The target is excisionase, from Bacteria.

Target sequence: MTITYVKLGWVKAKIIEQHKGFTDDALNRMRQTGKIVEGVHWKKVRGVVVYNYEKLDEYFDNDGIAA

Starting antibody, VH and VL: VH: EVQLVQSGAEVKKPGESLKISCKGSGYSFIHGVLHWVRQAPGQRLEWMGSINLLIGKPAYNQKFKDRFVFSLDTSVSTAYLQISSLKAEDTAVYYCARTLPFGSVYWGQGTTVTVSS VL: DIQMTQSPSSVSASVGDRVTITCSASQGIGKFVNWYQQKPGKAPKLLIYHASSLQSGVPSRFSGSGSGTDFTLTISSLQPEDFATYYCQYEQINDQTFGGGTKLEIK

Computed backbone of the complex, before any changes:
């Protein structure tokens, strides 16, 4: 059986929590303190906050110590 | 190990300018927010503003928007604080601090600036 | 503009004492408060973030509480290395206001 991975794109916090383990509260704190960037990692669509899954994944995976 | 290393102490006269550097090492420089904080002798910590390391966008405390400029040179993993038209009340220790998404905070060692006639 | 009022401005205490430091915000700020320790000639060290969360590597004798406008830092049993100045800090993207500080001195 072949598993095909698809791009998730802009998703609500629940999807980020399911895949990355960050709660909605933790993501909110990151937004409110500017640690993730509006227009890059998150945006509001008609008052609803959505997150770019791939941009967060890239950002968090590269948040570590330089090789 | 993650470090922020600041440029050395400065002794200046009123009206002069200076540029403090804050070089990051041991860590990808594009993550998080870099803050400038000053502390005059015997006084509280005072937040001057910040610059987002991914996009280079500064945000200034209104008190510091006129004579203080934040900038980045990501090619050398360095943030800068430029102060123009120095005044005696600018005498302070200037810190850079870097806050990361997962809650880690790293502080530079501080740069002592003395402004006297 | 958020004002952070710290109390007391200084405390004289002995090793083993319990010390409580308070910080009041001029308006409700949720749990967006950090607590820092600063020793003379040194950069501040983060102790508590988001009002009550203990930073990695910080001894469990430090604790934080509060929400809204009133926040508390508690040191349950003072050690010799705890004599320092303590700051609360409001943390938002455009406002990182520090309190006036509390100097904790040996009695």
């Amino acid at each position: 059986m072949t598993i095909t991975y698809v791009k998730l794109g802009w998703v609500k916090a629940k999807i980020i929590e399911q895949h990355k383990g960050f709660t909605d509260d933790a993501l909110n704190r990151m937004r409110q303190t500017g640690k993730i960037v509006e227009g890059v990692h998150w945006k509001k669509v008609r008052g609803v906050v959505v997150y770019n899954y791939e941009k967060l994944d890239e950002y968090f995976d590269n948040d570590g110590i330089a090789a | 190990e993650v470090q922020l290393v600041q440029s050395g102490a400065e002794v200046k006269k009123p009206g002069e300018s200076l540029k403090i550097s804050c070089k990051g090492s041991g860590y990808s420089f594009i993550h998080g927010v870099l803050h400038w904080v000053r502390q005059a002798p015997g006084q509280r910590l005072e937040w001057m503003g910040s610059i987002n390391l991914l996009i280079g966008k500064p945000a200034y405390n209104q008190k510091f928007k006129d004579r203080f400029v934040f900038s980045l040179d990501t090619s050398v993993s360095t943030a800068y604080l430029q102060i123009s038209s120095l005044k005696a009340e600018d005498t302070a220790v200037y810190y850079c601090a870097r806050t990361l998404p997962f809650g880690s905070v790293y502080w530079g060692q501080g740069t002592t600036v003395t402004v006297s006639s | 503009d958020i004002q952070m009022t710290q109390s007391p401005s200084s405390v004289s205490a002995s090793v083993g004492d319990r010390v409580t430091i308070t910080c009041s915000a001029s308006q409700g700020i949720g749990k967006f408060v950090n607590w820092y320790q600063q020793k003379p000639g040194k950069a501040p060290k983060l102790l508590i973030y988001h009002a009550s969360s203990l930073q990695s590597g910080v001894p469990s004798r430090f604790s934080g509480s509060g929400s809204g406008t009133d926040f508390t830092l508690t040191i349950s049993s003072l050690q010799p290395e705890d004599f320092a100045t303590y700051y609360c800090q409001y943390e938002q993207i455009n406002d990182q206001t520090f309190g006036g500080g509390t100097k904790l001195e040996i009695k």

The structures and the calls on binding alike came from a prediction model's view of the interface; nothing was measured at the bench.

## VL position 92: histidine for glutamine

The first mutant carried a single change, histidine in place of Gln92 in CDR-L3 of VL, counting residues straight along each chain. By the model, it was more likely to bind than the starting antibody, so it became the parent for what followed.

In the start, VL Gln92 packed against the target's Gln32 without a steady hydrogen bond. His92 kept that packing and added a hydrogen bond to the same residue. Histidine is both polar and aromatic, which probably suits a polar neighbor that also offers a surface to lie against. There was a cost elsewhere: VH Pro101 lost its packing on the target's Met30 and Lys35.

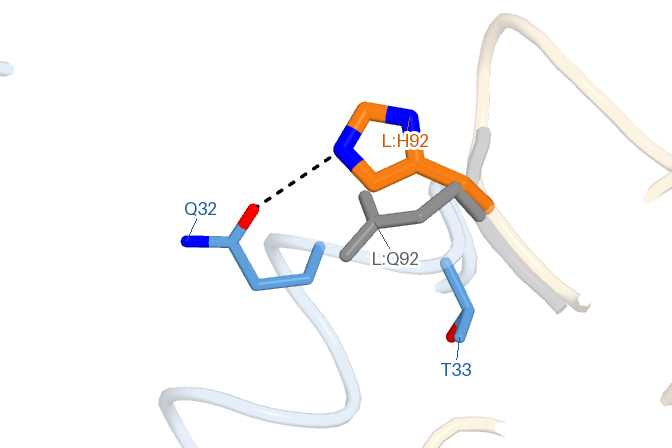
VL histidine in place of Gln92, with the target's Gln32 and Thr33; the old side chain is gray, the new one orange and the target's residues blue. Throughout, dashed lines are the polar contacts of just the one model drawn; some don't hold up in repeat predictions, and the text doesn't count them.

## VH position 104: arginine for serine

Next came arginine in place of Ser104, in CDR-H3 of VH. This mutant was far less likely to bind, by the model, and the parent stayed as it was.

Ser104 had no steady contact with the target. Arg104 found one, a salt bridge with the target's Asp61, and opposite charges do attract. But the whole antibody was now modelled in a different pose. The likely reading is that one new charge pair did not make up for the arrangement that was given up.

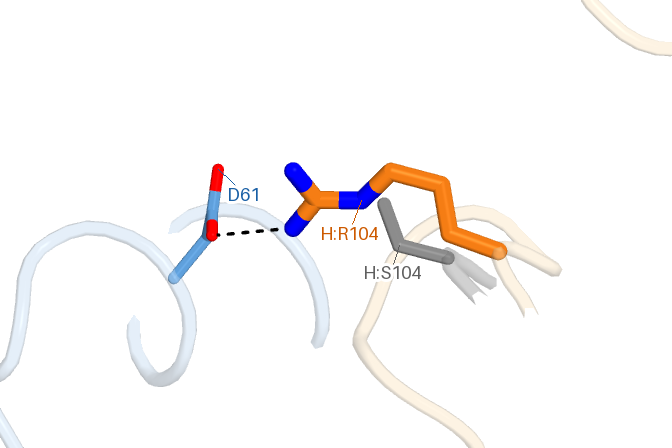
VH arginine in place of Ser104, near the target's Asp61, with the old binder laid onto the new pose.

## VH position 101, VL positions 55 and 92

This mutant had three changes: leucine in place of VH Pro101 in CDR-H3, lysine in place of VL Gln55 in CDR-L2, and asparagine in place of VL His92. The model rated it less likely to bind than the parent, and none of the three was kept.

On paper, Leu101 did well. Pro101 in the parent packed on the target's Tyr59 and Asp63, while the leucine packed on Met30, Lys35, Tyr59 and Phe60. Lys55, like the glutamine before it, had no steady contact. Asn92 held a hydrogen bond to the backbone of the target's Gln32 but lost histidine's packing there, perhaps because it is smaller and not aromatic.

Further off, VH His31 and Gly32 both lost hydrogen bonds to the target's Tyr59, while VH Val33, Asn52 and Leu100 gained contacts with Gly34 or Lys35. With three changes at once, the blame can't be assigned.

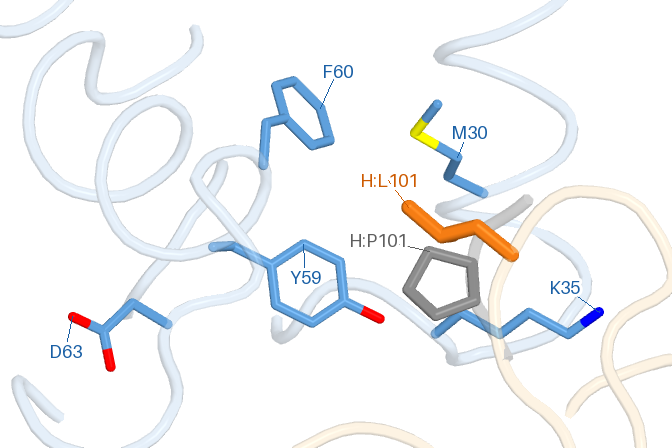
VH leucine in place of Pro101, with the target's Met30, Lys35, Tyr59, Phe60 and Asp63.

## VH position 28: threonine for serine

Here threonine replaced Ser28 in CDR-H1 of VH, a change of one methyl group. By the model, the mutant was less likely to bind, and the serine stayed.

Ser28 made no steady contact with the target, and Thr28 only grazed Asn62, Ile65 and Ala66. Nothing else in the interface was seen to change. The contacts don't explain this result.

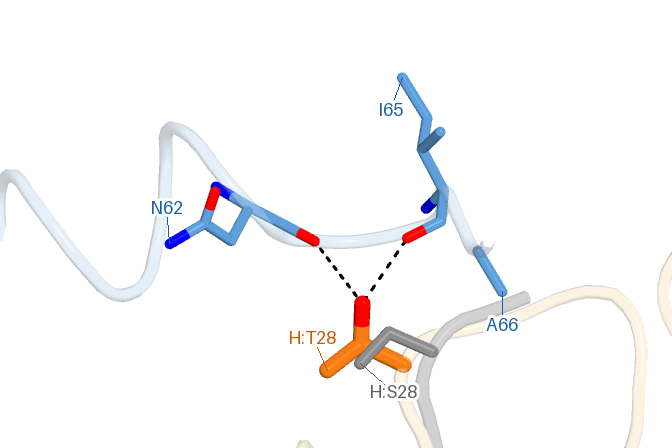
VH threonine in place of Ser28, with the target's Asn62, Ile65 and Ala66.

## VH position 99: serine for threonine

Now the reverse swap at another place: serine in place of Thr99, in CDR-H3 of VH. This mutant was more likely to bind, by the model, and it became the new parent, carrying both VL His92 and VH Ser99.

Thr99 had merely brushed the target's Lys35. Ser99 made a hydrogen bond to it. Both side chains carry a hydroxyl, so the smaller size of serine may be what allowed the closer approach.

The surroundings also moved in its favor. VH Val33 now packed on Lys35, and VH Asn52 formed a hydrogen bond to the backbone of the target's Gly34. VH His31 exchanged packing on Asp63 for packing on Ile65.

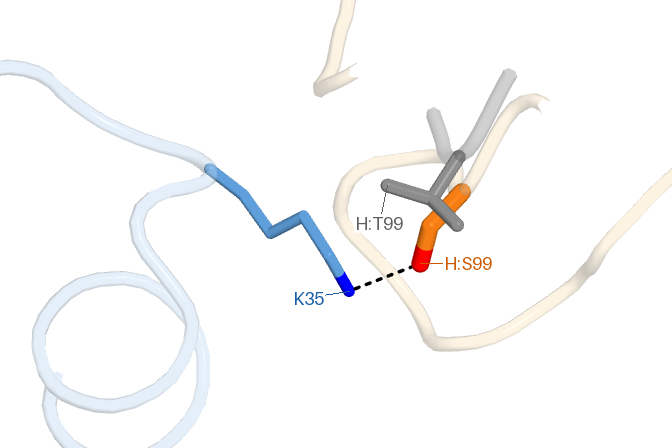
VH serine in place of Thr99, with the target's Lys35.

## VH position 103: proline for glycine

Proline took the place of Gly103, also in CDR-H3 of VH. By the model, this mutant was far less likely to bind, and the parent stood.

Gly103 had only a light touch on the target's Lys35, and Pro103 had no steady contact at all. That is a small loss for so large a drop. More telling, VH His31 lost its hydrogen bond to the backbone of Tyr59 and its packing on Ile65. Glycine is the most flexible residue and proline the most rigid, so the loop may have needed a freedom that proline removed.

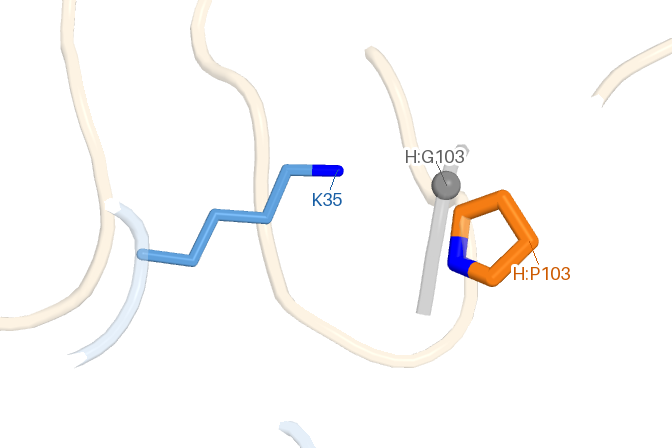
VH proline in place of Gly103, with the target's Lys35.

## VH position 31: tyrosine for histidine

Tyrosine replaced His31, in CDR-H1 of VH. The model saw no real difference in how likely this mutant was to bind, so the histidine remained in the parent.

His31 had a hydrogen bond to the backbone of the target's Tyr59 and packed on Tyr59, Asn62 and Ile65. Tyr31 gave up the hydrogen bond and packed on Tyr59, Phe60 and Asp63 instead. A larger aromatic surface seems to have roughly paid for the lost polar contact. In VL, Ile93 picked up packing on the target's Gln32.

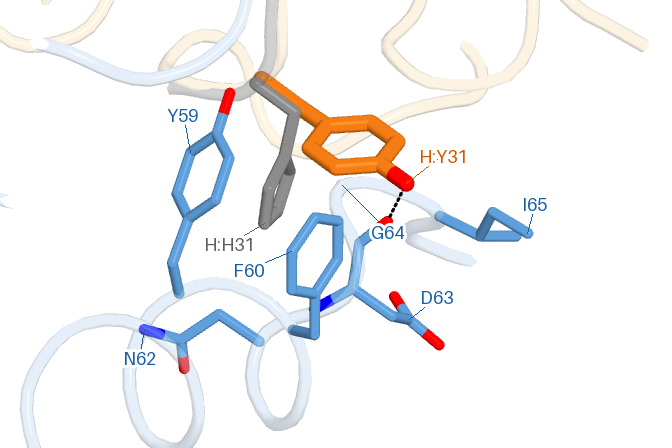
VH tyrosine in place of His31, with the target's Tyr59, Phe60, Asn62, Asp63, Gly64 and Ile65.

## VH positions 31, 102 and 104

Three changes in VH came together: isoleucine in place of His31, valine in place of Phe102 and methionine in place of Ser104. This mutant was far less likely to bind, by the model, and the parent was unchanged.

The model could not settle on a placement for it, so there are no new contacts to read. We can only say what was at stake. His31 had its hydrogen bond and packing around Tyr59. Phe102 packed on the target's Phe22, Met30, Phe60, Ala66 and Ala67, a greasy patch that a smaller valine would probably fill less well. Ser104 had no steady contact. Which change did the damage is unknown.

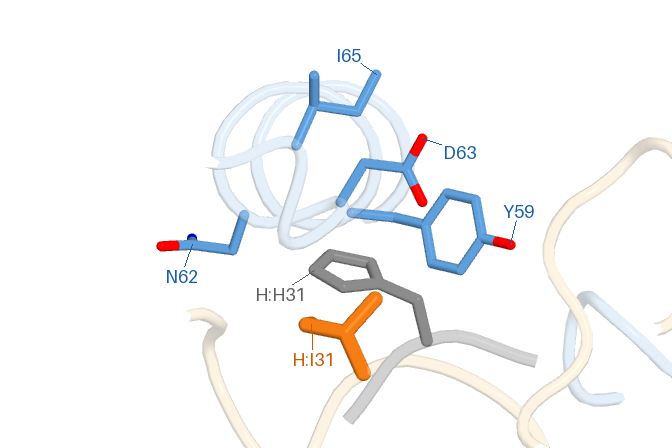
VH isoleucine in place of His31, with the target's Tyr59, Asn62, Asp63 and Ile65.

## VH positions 30, 100 and 103

Another VH triple: leucine in place of Ile30 in CDR-H1, with lysine in place of Leu100 and phenylalanine in place of Gly103, both in CDR-H3. By the model, it was far less likely to bind, and nothing was carried forward.

Again no trustworthy pose emerged. In the parent, Ile30 just skimmed the target's Tyr59, Leu100 gave a backbone hydrogen bond to Lys35, and Gly103 lightly touched Lys35. A lysine at 100 would bring positive charge toward the target's own lysine, which may have hurt, though the other two changes could equally be responsible.

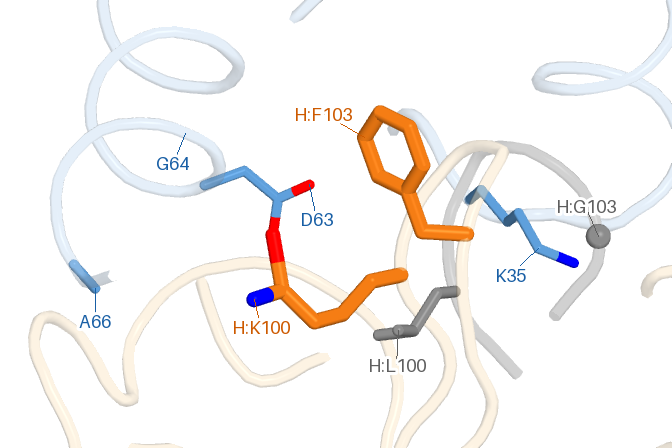
VH lysine in place of Leu100 and phenylalanine in place of Gly103, with the target's Lys35, Asp63, Gly64 and Ala66.

## VH positions 32 and 101, VL position 93

This mutant combined glutamine in place of VH Gly32, histidine in place of VH Pro101 and histidine in place of VL Ile93. It was far less likely to bind, by the model, and the parent held.

All three positions had been working. The backbone of Gly32 made a hydrogen bond to the target's Tyr59. Pro101 packed on Met30, Lys35, Tyr59 and Phe60. Ile93, in CDR-L3, shared a backbone-to-backbone hydrogen bond with Gln32 and packed on Thr33 and Gly34. With no reliable pose for the mutant, the loss can't be traced to one of them; trading two nonpolar side chains for polar ones may have contributed.

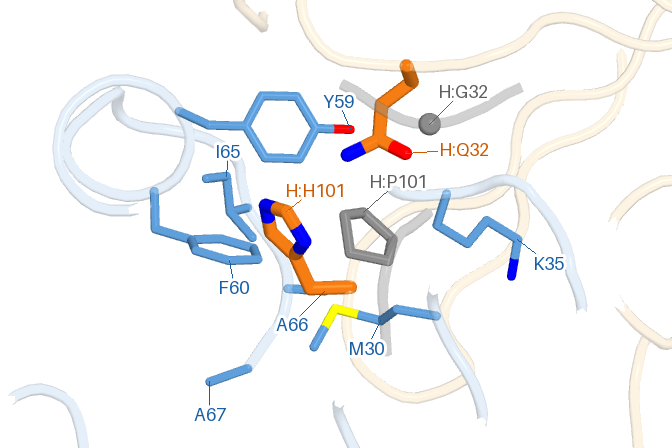
VH histidine in place of Pro101 and glutamine in place of Gly32, laid onto the earlier design's pose, with the target's Met30, Lys35, Tyr59, Phe60, Ile65, Ala66 and Ala67.

## VL position 91: serine for glutamate

Back to a single change: serine in place of Glu91, in CDR-L3 of VL. The model judged this mutant far less likely to bind, and the glutamate stayed.

Glu91 packed on the target's Thr33 and formed a salt bridge with Lys35. Serine is shorter and uncharged, so it could not replace that salt bridge, and the model no longer placed the antibody with any confidence. Since nothing else was altered, the drop belongs to this position.

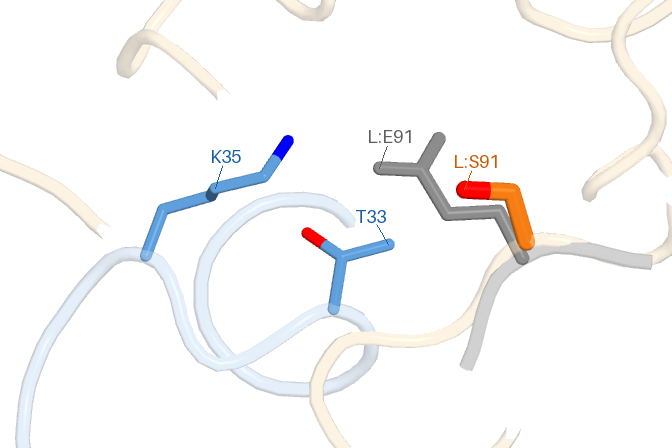
VL serine in place of Glu91, laid onto the earlier design's pose, with the target's Thr33 and Lys35.

## VH positions 99 and 100, VL position 93

Here aspartate replaced VH Ser99, asparagine replaced VH Leu100 and tyrosine replaced VL Ile93. By the model, this mutant was far less likely to bind, and the parent went on unchanged.

Asp99 did what its charge suggests: it packed on the target's Lys35 and made a salt bridge with it, where Ser99 had a hydrogen bond. Tyr93 kept all of Ile93's contacts. Asn100, however, only grazed Lys35 and Ile65, without Leu100's backbone hydrogen bond. VH Val33 also let go of Lys35, and VH Asn52 lost its hydrogen bond to the backbone of Gly34. Those losses may have outweighed the new salt bridge, but the three changes were never separated.

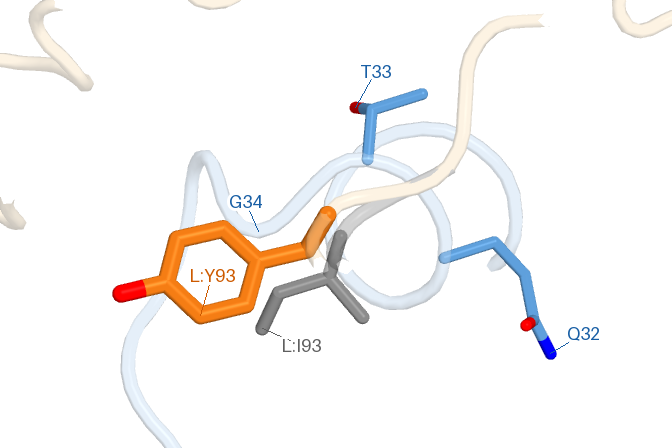
VL tyrosine in place of Ile93, with the target's Gln32, Thr33 and Gly34.

## VH positions 31, 99 and 100

This one had glutamine in place of His31, glutamine in place of Ser99 and arginine in place of Leu100, all in VH. It was far less likely to bind, by the model, and the parent kept its residues.

The pose was too uncertain to interpret. The parent had His31 around Tyr59, Ser99 hydrogen-bonded to Lys35, and Leu100 holding Lys35 through its backbone. Arginine would add positive charge near that lysine, a plausible source of trouble, but not one this mutant can prove.

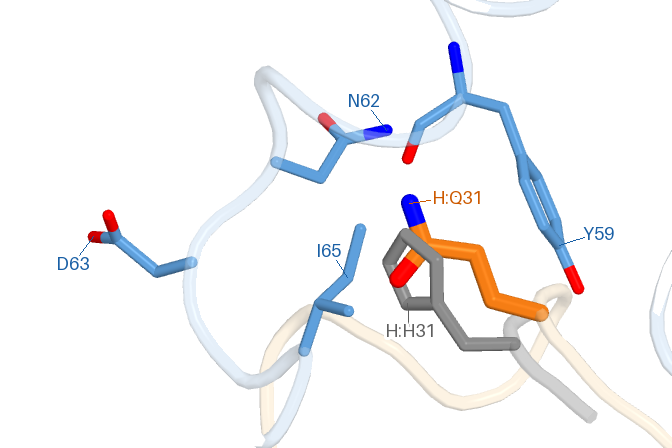
VH glutamine in place of His31, laid onto the earlier design's pose, with the target's Tyr59, Asn62, Asp63 and Ile65.

## VL position 91: methionine for glutamate

The same VL glutamate again, this time with methionine in place of Glu91. By the model, the mutant was far less likely to bind, and Glu91 remained.

Methionine is much closer to glutamate in size than serine is, but it has no charge to offer the target's Lys35. Once more no dependable pose was found. Taken with the serine result, this suggests that the negative charge matters here, more than simply filling the space.

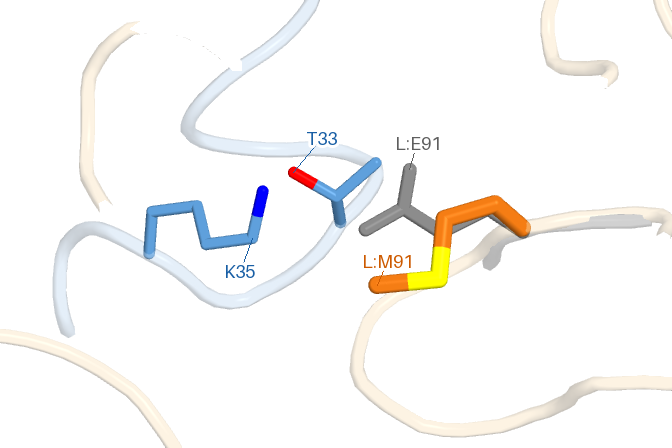
VL methionine in place of Glu91, laid onto the earlier design's pose, with the target's Thr33 and Lys35.

## VH position 100: methionine for leucine

Methionine then replaced Leu100 in CDR-H3 of VH, alone. The mutant was about as likely to bind as the parent, by the model, and the leucine was retained.

The key contact, a backbone hydrogen bond to the target's Lys35, was the same before and after. The two side chains are both nonpolar and similar in size, which fits the even result. Small shifts elsewhere, with VH His31 losing Ile65 and VL Ile93 gaining Gln32, made no clear difference.

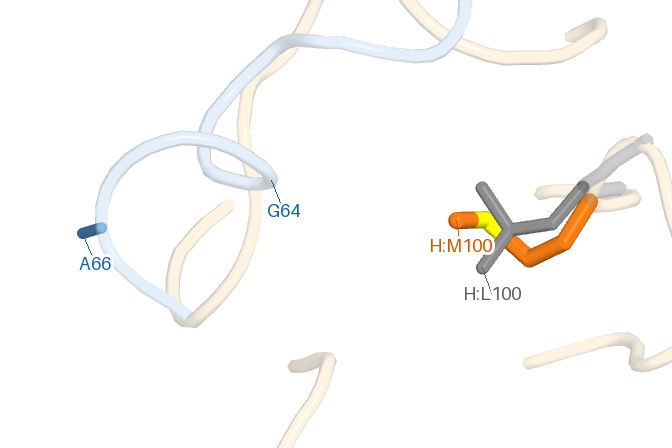
VH methionine in place of Leu100, with the target's Gly64 and Ala66.

## VH positions 33, 52 and 103

Three VH changes again: serine in place of Val33 in CDR-H1, threonine in place of Asn52 in CDR-H2, and tyrosine in place of Gly103 in CDR-H3. The result was far less likely to bind, by the model, and the parent survived.

Val33 had packed on the target's Lys35; Ser33 only skimmed Gly34. Asn52 had a hydrogen bond to Gly34's backbone; Thr52 just brushed Val37. Tyr103 did gain packing on Lys35, but the pose shifted, costing His31 its hydrogen bond to Tyr59 and Ile55 its packing on Val37. The shorter side chains at 33 and 52 may have loosened this side, though the bulky tyrosine is an equal suspect.

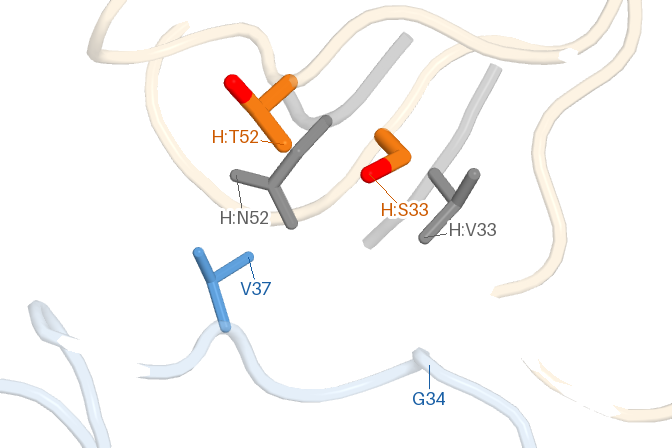
VH serine in place of Val33 and threonine in place of Asn52, with the target's Gly34 and Val37 and the old binder laid onto the new pose.

## VH position 31, VL positions 55 and 96

This mutant brought back tyrosine in place of VH His31, together with lysine in place of VL Gln55 and asparagine in place of VL Gln96 in CDR-L3. By the model, it was more likely to bind than the parent, and all three changes were adopted.

Tyr31 packed on the target's Tyr59, again without histidine's hydrogen bond. Neither Lys55 nor Asn96 made a steady contact, and nor had the glutamines they replaced. VH Val33 gained packing on Gly34, and VH Phe102 gained Ala26 but lost Phe60; the backbone hydrogen bond from VH Gly32 to Tyr59 went too. Tyrosine alone had made no difference, so the gain seems to need at least one of the VL changes. The contacts don't show how.

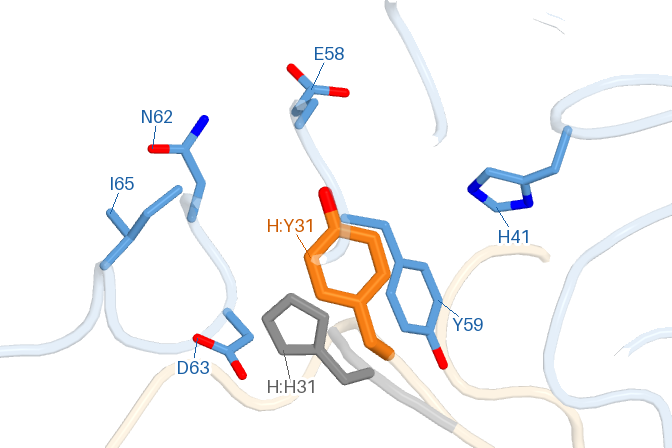
VH tyrosine in place of His31, with the target's His41, Glu58, Tyr59, Asn62, Asp63 and Ile65.

## What this target wants from a binder

That last mutant was the overall best, far more likely to bind than the starting antibody, by the model. It carries VH Tyr31 and Ser99, and VL Lys55, His92 and Asn96.

Final design, VH and VL: VH: EVQLVQSGAEVKKPGESLKISCKGSGYSFIYGVLHWVRQAPGQRLEWMGSINLLIGKPAYNQKFKDRFVFSLDTSVSTAYLQISSLKAEDTAVYYCARSLPFGSVYWGQGTTVTVSS VL: DIQMTQSPSSVSASVGDRVTITCSASQGIGKFVNWYQQKPGKAPKLLIYHASSLKSGVPSRFSGSGSGTDFTLTISSLQPEDFATYYCQYEHINDNTFGGGTKLEIK

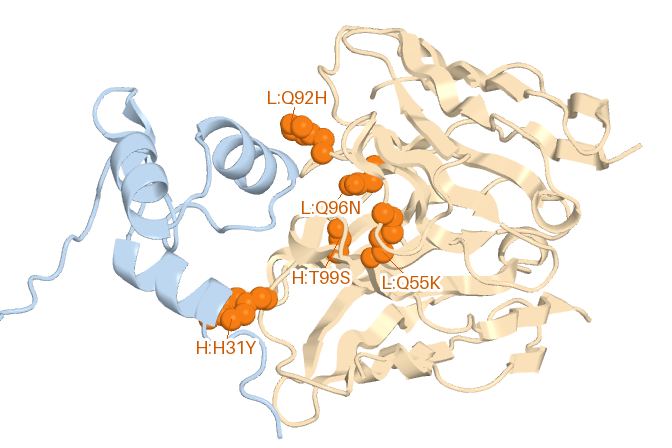
The whole final complex, target in pale blue and binder in pale orange, with the side chains that differ from the start as orange spheres.

The predictions favor building around the target's Lys35. The clearest need is a negative charge at VL 91: serine and methionine each failed there alone. At VH 99 a small hydroxyl side chain is favored, serine over threonine; aspartate and glutamine fell only in company, so they remain unsettled. VH 100 meets Lys35 through its backbone and accepts leucine or methionine, while lysine, arginine and asparagine appeared only in failing combinations.

Beside it, the target's Gln32 favors a side chain at VL 92 that can both hydrogen-bond and pack, and histidine did better than glutamine. On the far side, the patch around Met30, Tyr59 and Phe60 is covered by VH Pro101 and Phe102. Nonpolar side chains look sensible there, though replacements were tried only alongside other changes. VH 31 takes histidine or tyrosine about equally well on its own.

What to avoid is mostly in the VH loops. Proline at 103 was strongly disfavored alone, and phenylalanine and tyrosine there sat in failing mutants, so keeping glycine is the cautious choice. Arginine at 104 won a salt bridge and lost the pose. Even threonine at 28 was predicted to hurt. A new contact is worth having, by these predictions, only if the rest of the interface stays in place.